The target was an intracellular proteinase inhibitor from Natrialbaceae, possibly a single domain of it, and the starting design was a 70-residue, three-helix minibinder.

Target sequence: MHRRRVLERASFGALLGLAGCLGENNTADDPSDTESTASMDDTESAIPDIDAQSCPPYETDHDRVVCSHTVDPDSATVFLEPSPRRSTVVDGTPESEVTLTLHNRSDSELTFNPYSWQLRSDSGSGWRELQQDRAGNGTLTVSAGETHTWSLVDAVTAVREEPDLDPGLYAMELTVPDPERESDRIACIALVRLEAGEESETDERA

Starting binder: SVREEIPKLAVQFREVAEYIDRNVKNPDYRRRFEDLLRAWEEAMASGATLNKLQDIYDQLVMLKLKVKKQ

Computed backbone of the complex, before any changes:
Amino acid sequence: MHRRRVLERASFGALLGLAGCLGENNTADDPSDTESTASMDDTESAIPDIDAQSCPPYETDHDRVVCSHTVDPDSATVFLEPSPRRSTVVDGTPESEVTLTLHNRSDSELTFNPYSWQLRSDSGSGWRELQQDRAGNGTLTVSAGETHTWSLVDAVTAVREEPDLDPGLYAMELTVPDPERESDRIACIALVRLEAGEESETDERA
Amino acid sequence: SVREEIPKLAVQFREVAEYIDRNVKNPDYRRRFEDLLRAWEEAMASGATLNKLQDIYDQLVMLKLKVKKQ
Repeated sequence: MHRRRVLERASFGALLGLAGCLGENNTADDPSDTESTASMDDTESAIPDIDAQSCPPYETDHDRVVCSHTVDPDSATVFLEPSPRRSTVVDGTPESEVTLTLHNRSDSELTFNPYSWQLRSDSGSGWRELQQDRAGNGTLTVSAGETHTWSLVDAVTAVREEPDLDPGLYAMELTVPDPERESDRIACIALVRLEAGEESETDERA
Repeated sequence: SVREEIPKLAVQFREVAEYIDRNVKNPDYRRRFEDLLRAWEEAMASGATLNKLQDIYDQLVMLKLKVKKQ
């Protein structure tokens, strides 16, 4: 009965970590000294290709990782599937729906927090974490042989109040229990490439 | 915001931890519980991101589910 002492210490400390230090400021204009035409779409041309990515596409501490772009869906037991893998964005929002489907083809149910998305993006300068400013508690069970589907926007808004998806390559990471190893987890990663939509581009025909 | 979300998550963490403390019987689960408490305390002390704290919390919830089935 005296273990509450440990819990009380765990709850008292640093309630206020650093505020998110994600730069809301991408104003560092180094030098473009000039031929800066009005074209501000450099990120579109620099967005990495899905099929050029390793698995994992960035450094991770997870022992087991399954990625949508390298998985063999005929043999994998647990994986995420984006559909489509490529779409467009205008003003921070996809122009058409993108879904993420978790497939549980194992013999066991999976129970996990459906709000536990980890987001990263790469617009040409390397992978960076997107700031999370929401957290939630929930429990979702996906039965053996079944699936569960989120829209991309719902997955993003589980951890961010505003989606604010700029053009880039996105990694949507969800960690679930490993059905074959009791204390282990699988990091499931889905890659989605979002390009600037027509209204975001400077196309003189339109 | 992060400033509002970390205190809320800490309350949720405490509630789950109290359930586990009252109910755990399996010594392996107790050892994992104590490891997660330590990881949480270290993360809070180091100013970890909401992402990191959420991950530790999710592991605690998974342990709670195992404690319910032990």

The binder's third helix lay along the target's Gln132–Asn137 loop and reached toward target Thr111, Asn113 and Arg185. Its first helix met the same loop, while its second leaned mainly on the target's N-terminal segment. Every structure and binding effect here is a computed estimate, and none was measured. Each mutant carried swaps in the binder and was compared with the template, the best design up to that point.

## Mutant 1

When Ser1 to Pro, Glu18 to Lys and Arg22 to Tyr were modeled, the complex was destabilized, and the binder had no reliable placement. Ser1 had only grazed target Asp133, and the other two had no lasting target contacts, so the interface offered little explanation.

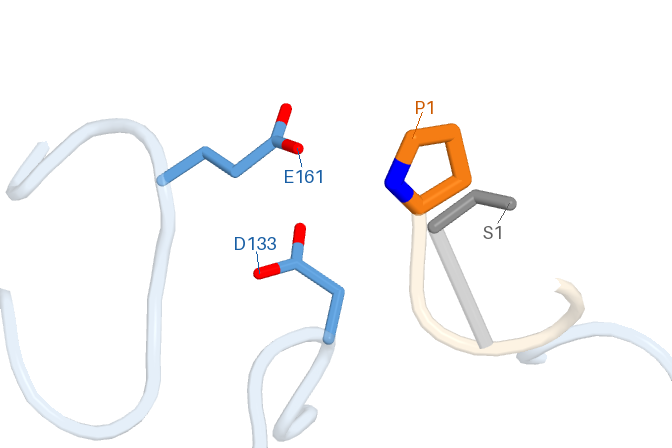
Ser1 to Pro, overlaid on the template's pose near target Asp133 and Glu161, with the old side chain gray, the new one orange and target residues blue. Each close-up shows one of several predicted models, with close polar atoms joined by dashes; only those that persist from model to model count as bonds in the text.

## Mutant 2

My read on Arg30 to Leu, Phe33 to Leu, Leu50 to Met and Gln54 to Leu was a loss in predicted affinity. No convincing docking emerged. Removing Arg30 should have eased repulsion from target Arg3, but leucine could not replace Gln54's hydrogen bond to the target's Gly136 backbone. The packing of Phe33 against target Leu7, and of Leu50 against the target loop, may also have suffered.

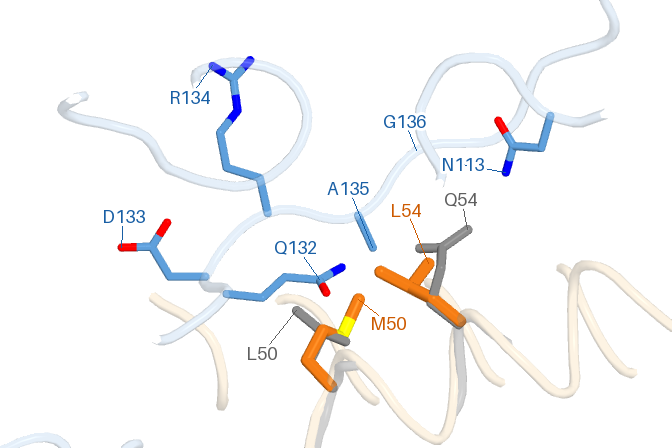
Leu50 to Met and Gln54 to Leu, overlaid on the template's pose beside target Asn113 and Gln132–Gly136.

## Mutant 3

For Arg3 to Asn, Ile6 to Gln, Arg30 to Phe and Asn51 to Glu, the takeaway was that predicted binding deteriorated sharply. The binder's position became uncertain. Asn51 had hydrogen-bonded to target Gln118, and an acid there may have been unwelcome near target Glu129, though the other swaps could have contributed.

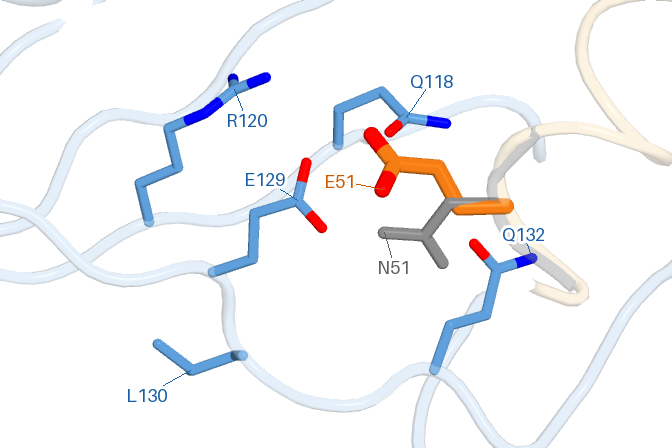
Asn51 to Glu, overlaid on the template's pose near target Gln118, Arg120, Glu129 and Gln132.

## Mutant 4

The computed outcome of Arg22 to Ala, Arg32 to Glu and Asn51 to Asp was a much less stable complex, with no well-defined arrangement. Arg32 had hydrogen-bonded to target Ser183. Aspartate kept the shape of Asn51 but replaced its hydrogen-bond donor with negative charge, again a plausible liability.

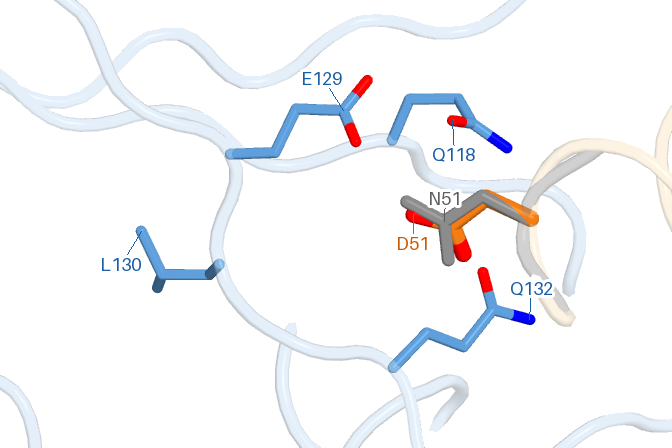
Asn51 to Asp, overlaid on the template's pose near target Gln118, Glu129, Leu130 and Gln132.

## Mutant 5

Against the template, Arg3 to Lys, Leu37 to Phe, Gly47 to Met and Lys66 to Arg greatly lowered predicted affinity. The docking was left unresolved. Leu37 had rested on target Leu7, and Lys66 had bonded to the target's Glu182 backbone. Larger side chains might have disturbed either, or the binder's loop might have needed glycine's flexibility.

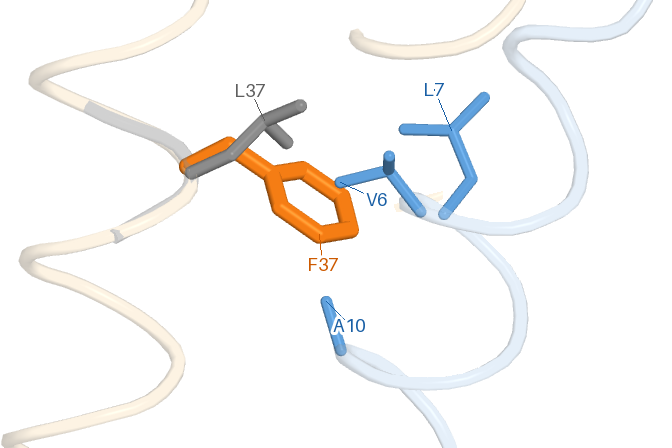
Leu37 to Phe, overlaid on the template's pose beside target Val6, Leu7 and Ala10.

## Mutant 6

The mutant with Glu5 to Gln, Gln54 to Thr and Val61 to Tyr far outperformed the template in predicted binding. Gln5 kept the packing on target Arg134 and the hydrogen bond to the target's Ala135 backbone. Thr54 gave up target Gly136, instead bonding to target Gln132 and resting on Ala135. Where valine had hardly reached the target, the longer Tyr61 hydrogen-bonded to its Thr139.

The binder also shifted, and its Asn51 gained bonds to target Glu129 and the Leu130 backbone. Tyrosine's reach was an attractive explanation, but it was not tested alone. This became the template.

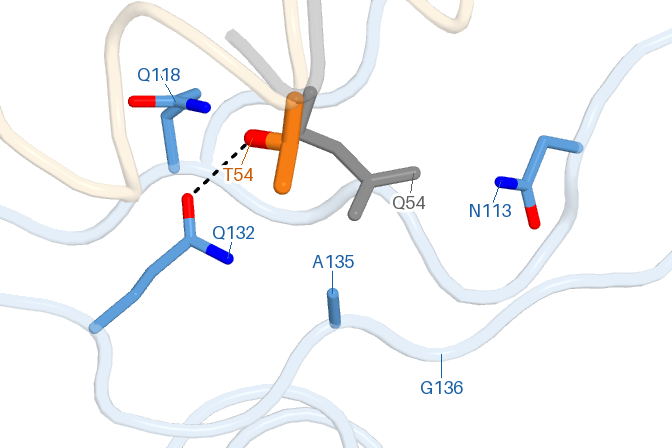
Gln54 to Thr, with target Asn113, Gln118, Gln132, Ala135 and Gly136.

## Mutant 7

Modeling Gln5 to Met alone badly destabilized the complex, leaving no trustworthy pose. Methionine has similar length but lacks the amide, which suggested that the hydrogen bond to the target's Ala135 backbone mattered beyond simple packing on its Arg134.

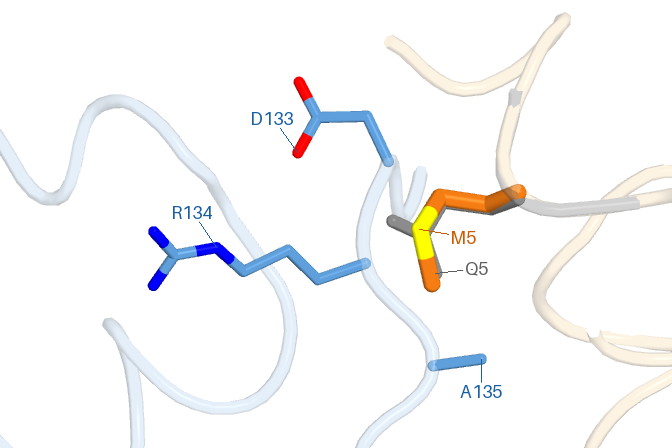
Gln5 to Met, overlaid on the template's pose beside target Asp133, Arg134 and Ala135.

## Mutant 8

I read Pro7 to Ala, Glu41 to Arg and Thr54 to Gln as a large loss in predicted affinity. The binder found no clear seat. Of the three, only Thr54 had steadily touched the target, at Gln132 and Ala135. Glutamine had fitted there in the starting design, however, so indirect effects of the other swaps were also possible.

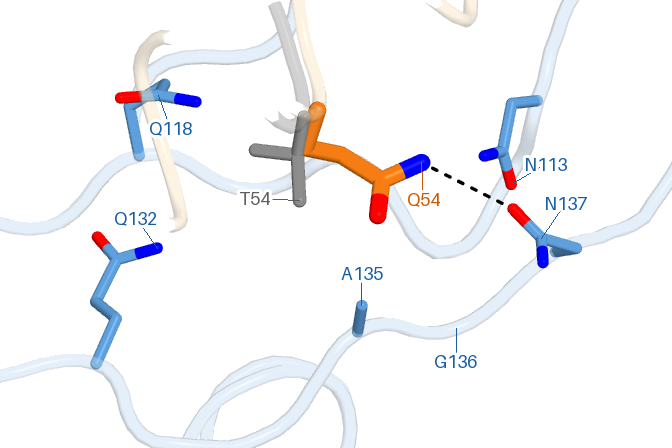
Thr54 to Gln, with target Asn113, Gln118, Gln132 and Ala135–Asn137.

## Mutant 9

With Ser1 to Tyr, Leu50 to Val, Thr54 to Gln and Tyr61 to His, predicted binding deteriorated severely. No dependable complex formed. Ser1 had bonded to target Glu161 through its backbone, which tyrosine could in principle still do. More suspect were the shortened side chains: valine might not cover target Gln132–Ala135 as Leu50 had, and histidine might not reach target Thr139.

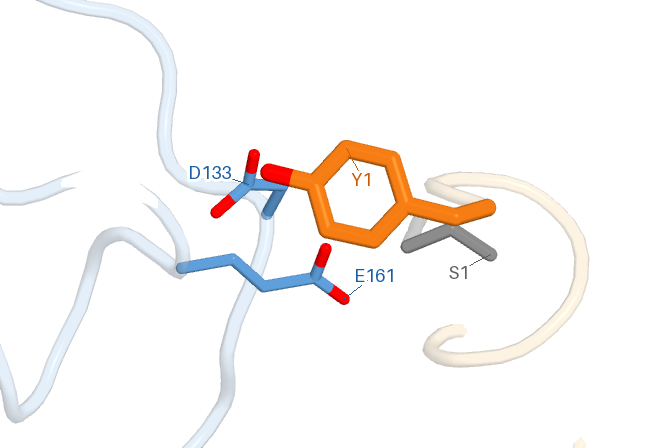
Ser1 to Tyr, overlaid on the template's pose near target Asp133 and Glu161.

## Mutant 10

The modeled outcome of Gln5 to Glu, Thr54 to Gln, Gln59 to Arg and Lys64 to Tyr was a more stable complex. Glu5 preserved the contacts with target Arg134 and Ala135. In a shifted pose, Gln54 kept threonine's bond to target Gln132, regained the Gly136 backbone and packed against target Ser116. Glutamine was thus compatible with this site despite appearing in the previous two mutants.

Arg59 still lay against target Arg185, now with like charges close together, and position 64 remained without steady contact. No swap could be credited individually, and all four passed into the new template.

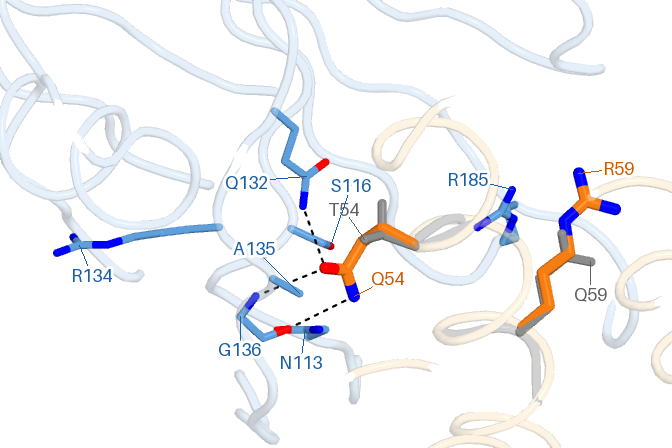
Thr54 to Gln and Gln59 to Arg, with the old binder overlaid on the new pose near target Ser116, Gln132, Ala135, Gly136 and Arg185.

## Mutant 11

With the template as baseline, Asn51 to Arg raised predicted affinity. Asparagine had hydrogen-bonded to target Gln118 and the backbones of Leu130 and Gln132. Arginine instead bonded to the target's Ser116 and Trp117 backbones and its Ser116 and Gln132 side chains, while packing on its Gln118 and Gln132.

A long side chain rich in donors probably suited this cluster of oxygens, consistent with the poor showing of both mutants carrying acids here. As the binder shifted, its Gln54 lost some packing but gained a bond to target Asn137. Arg51 was carried forward.

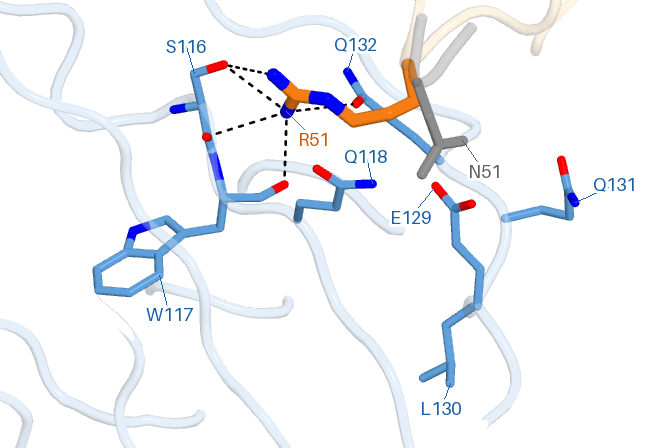
Asn51 to Arg, with target Ser116–Gln118 and Glu129–Gln132.

## Mutant 12

The mutant combining Ser1 to Asp, Lys8 to Arg, Thr49 to Ile and Lys66 to Pro fell far below the template in predicted binding. Asp1 lost the backbone bond to target Glu161, perhaps through charge repulsion. Pro66 abolished a salt bridge to target Glu182 and may have strained its helix. Ile49 made no lasting contact. Arg8 gained a bond to the target's Ala135 backbone, but the binder moved, breaking the bonds from its Arg51 to the target's Ser116 side chain and its Gln54 to target Gln132.

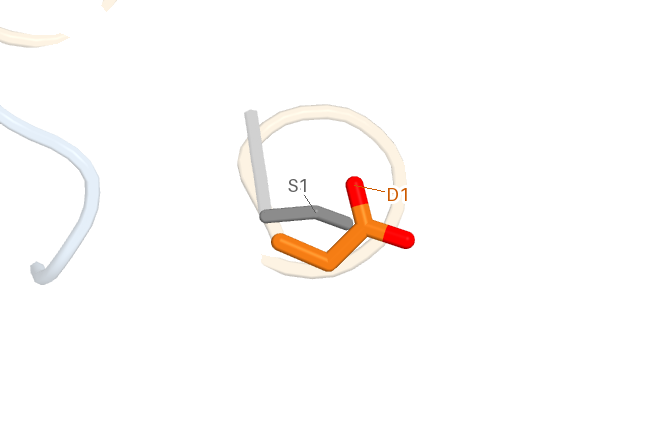
Ser1 to Asp, with the old binder overlaid on the new pose and no target residue near enough to draw.

## Mutant 13

When Glu5 to Asn, Tyr57 to Phe, Arg59 to Asn and Leu65 to Phe were modeled, the complex was strongly destabilized and its geometry became doubtful. Asparagine may have been too short to reach the target's Ala135 backbone. The other swaps altered side chains lying against target Asn137, Arg185 and Thr111, respectively, so the cause stayed open.

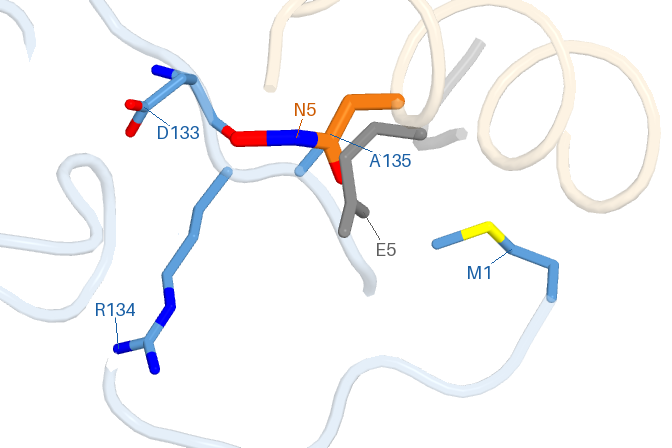
Glu5 to Asn, with target Met1, Asp133, Arg134 and Ala135.

## Mutant 14

My reading of Lys8 to Val, Tyr29 to Lys, Thr49 to Tyr and Tyr57 to Thr was that predicted affinity fell a long way. The binder could not be placed with confidence. Only Tyr57 had made substantial contact, against target Asn137, and a small branched threonine was unlikely to replace its ring.

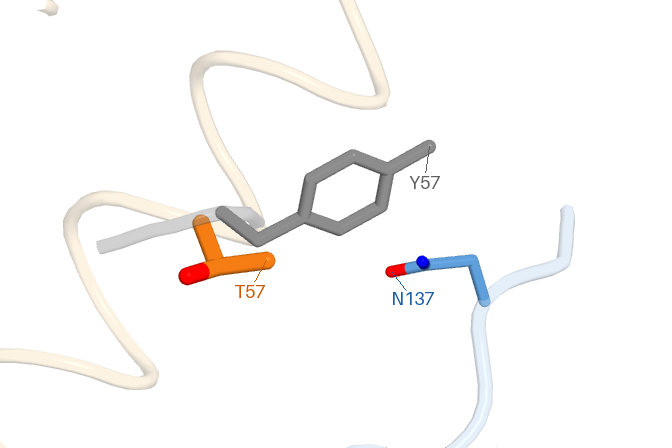
Tyr57 to Thr, beside target Asn137.

## Mutant 15

The takeaway for Ser1 to Arg, Gln12 to His, Thr49 to Leu and Gln54 to Leu was a steep decline in predicted binding. No pose was persuasive. Gln12 had hydrogen-bonded to target Asn137, and Gln54 to target Gln132, Asn137 and the Gly136 backbone. Leucine could supply none of those bonds, making position 54 my main suspect.

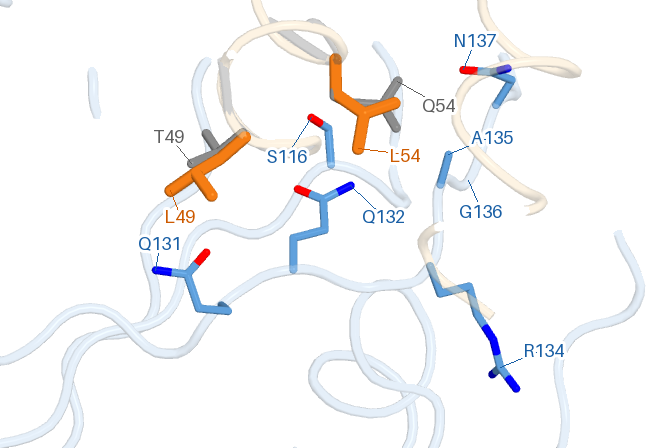
Gln54 to Leu and Thr49 to Leu, overlaid on the template's pose near target Ser116, Gln131, Gln132 and Arg134–Asn137.

## Mutant 16

Glu5 to Tyr, on its own, gave a far less stable modeled complex. The ring packed on target Arg134 and Ala135 and removed a like-charge encounter with target Glu161, but the bond to the Ala135 backbone disappeared. The binder's Arg51 and Gln54 also lost their bonds to target Gln132. As with methionine, packing apparently could not substitute for a well-placed polar tip.

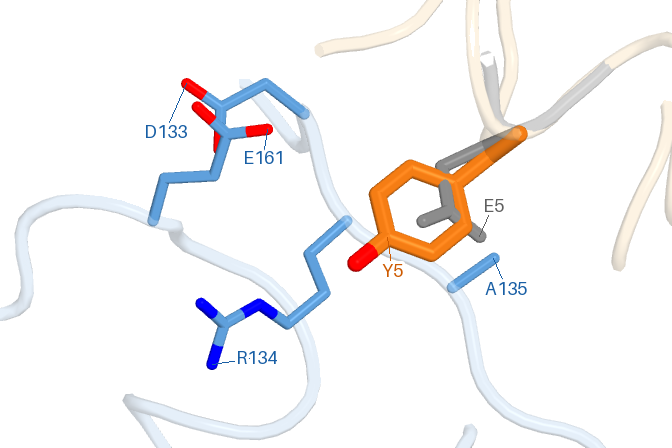
Glu5 to Tyr, with the old binder overlaid on the new pose near target Asp133–Ala135 and Glu161.

## Mutant 17

Relative to the template, Glu5 to Lys, Tyr29 to Asp, Arg51 to Gln and Lys69 to Arg lowered predicted affinity drastically. The model settled on no credible placement. Lys5 would have brought positive charge beside target Arg134, and Gln51 probably could not span arginine's network around target Ser116, Trp117 and Gln132. Positions 29 and 69 had only skimmed the target.

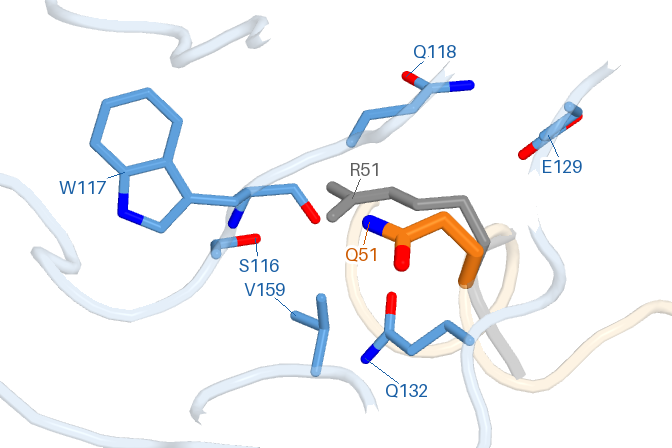
Arg51 to Gln, overlaid on the template's pose near target Ser116–Gln118, Glu129, Gln132 and Val159.

## What the predictions favored

The best design was mutant 11, with a confidently modeled interface and far better predicted binding than the start. It retained Asn51 to Arg, Gln59 to Arg, Val61 to Tyr and Lys64 to Tyr.

Final binder: SVREEIPKLAVQFREVAEYIDRNVKNPDYRRRFEDLLRAWEEAMASGATLRKLQDIYDRLYMLYLKVKKQ

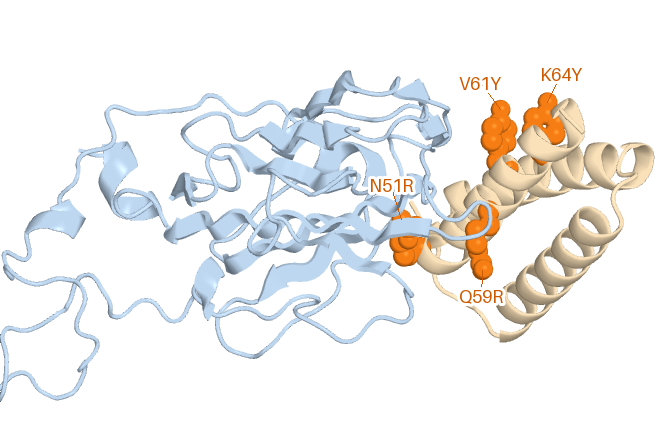
The final complex, with the target pale blue, the binder pale orange and side chains differing from the start as orange spheres.

The predictions favored hydrogen bonding to the target's exposed loops from the binder's first and third helices, while the second helix's initial contacts dropped away. Single swaps gave the clearest guidance: arginine at binder position 51, reaching target Ser116, Trp117 and Gln132, and glutamate or glutamine at position 5, reaching the target's Ala135 backbone.

Less directly, they supported glutamine or threonine at position 54 for target Gln132, Leu50 against the same loop, and tyrosines at 57 and 61 against target Asn137 and Thr139. The binder's Asp58 bonded to target Asn113 and Ser116, and its Met62 and Leu65 covered target Thr111. Its Asp55 and Lys66 formed salt bridges with target Arg185 and Glu182, respectively.

The predictions argued most firmly against methionine or tyrosine at position 5. Acids at 51, leucine at 54, smaller side chains at 50, 57 or 61, and proline at 66 also looked worth avoiding, though each appeared only alongside other swaps.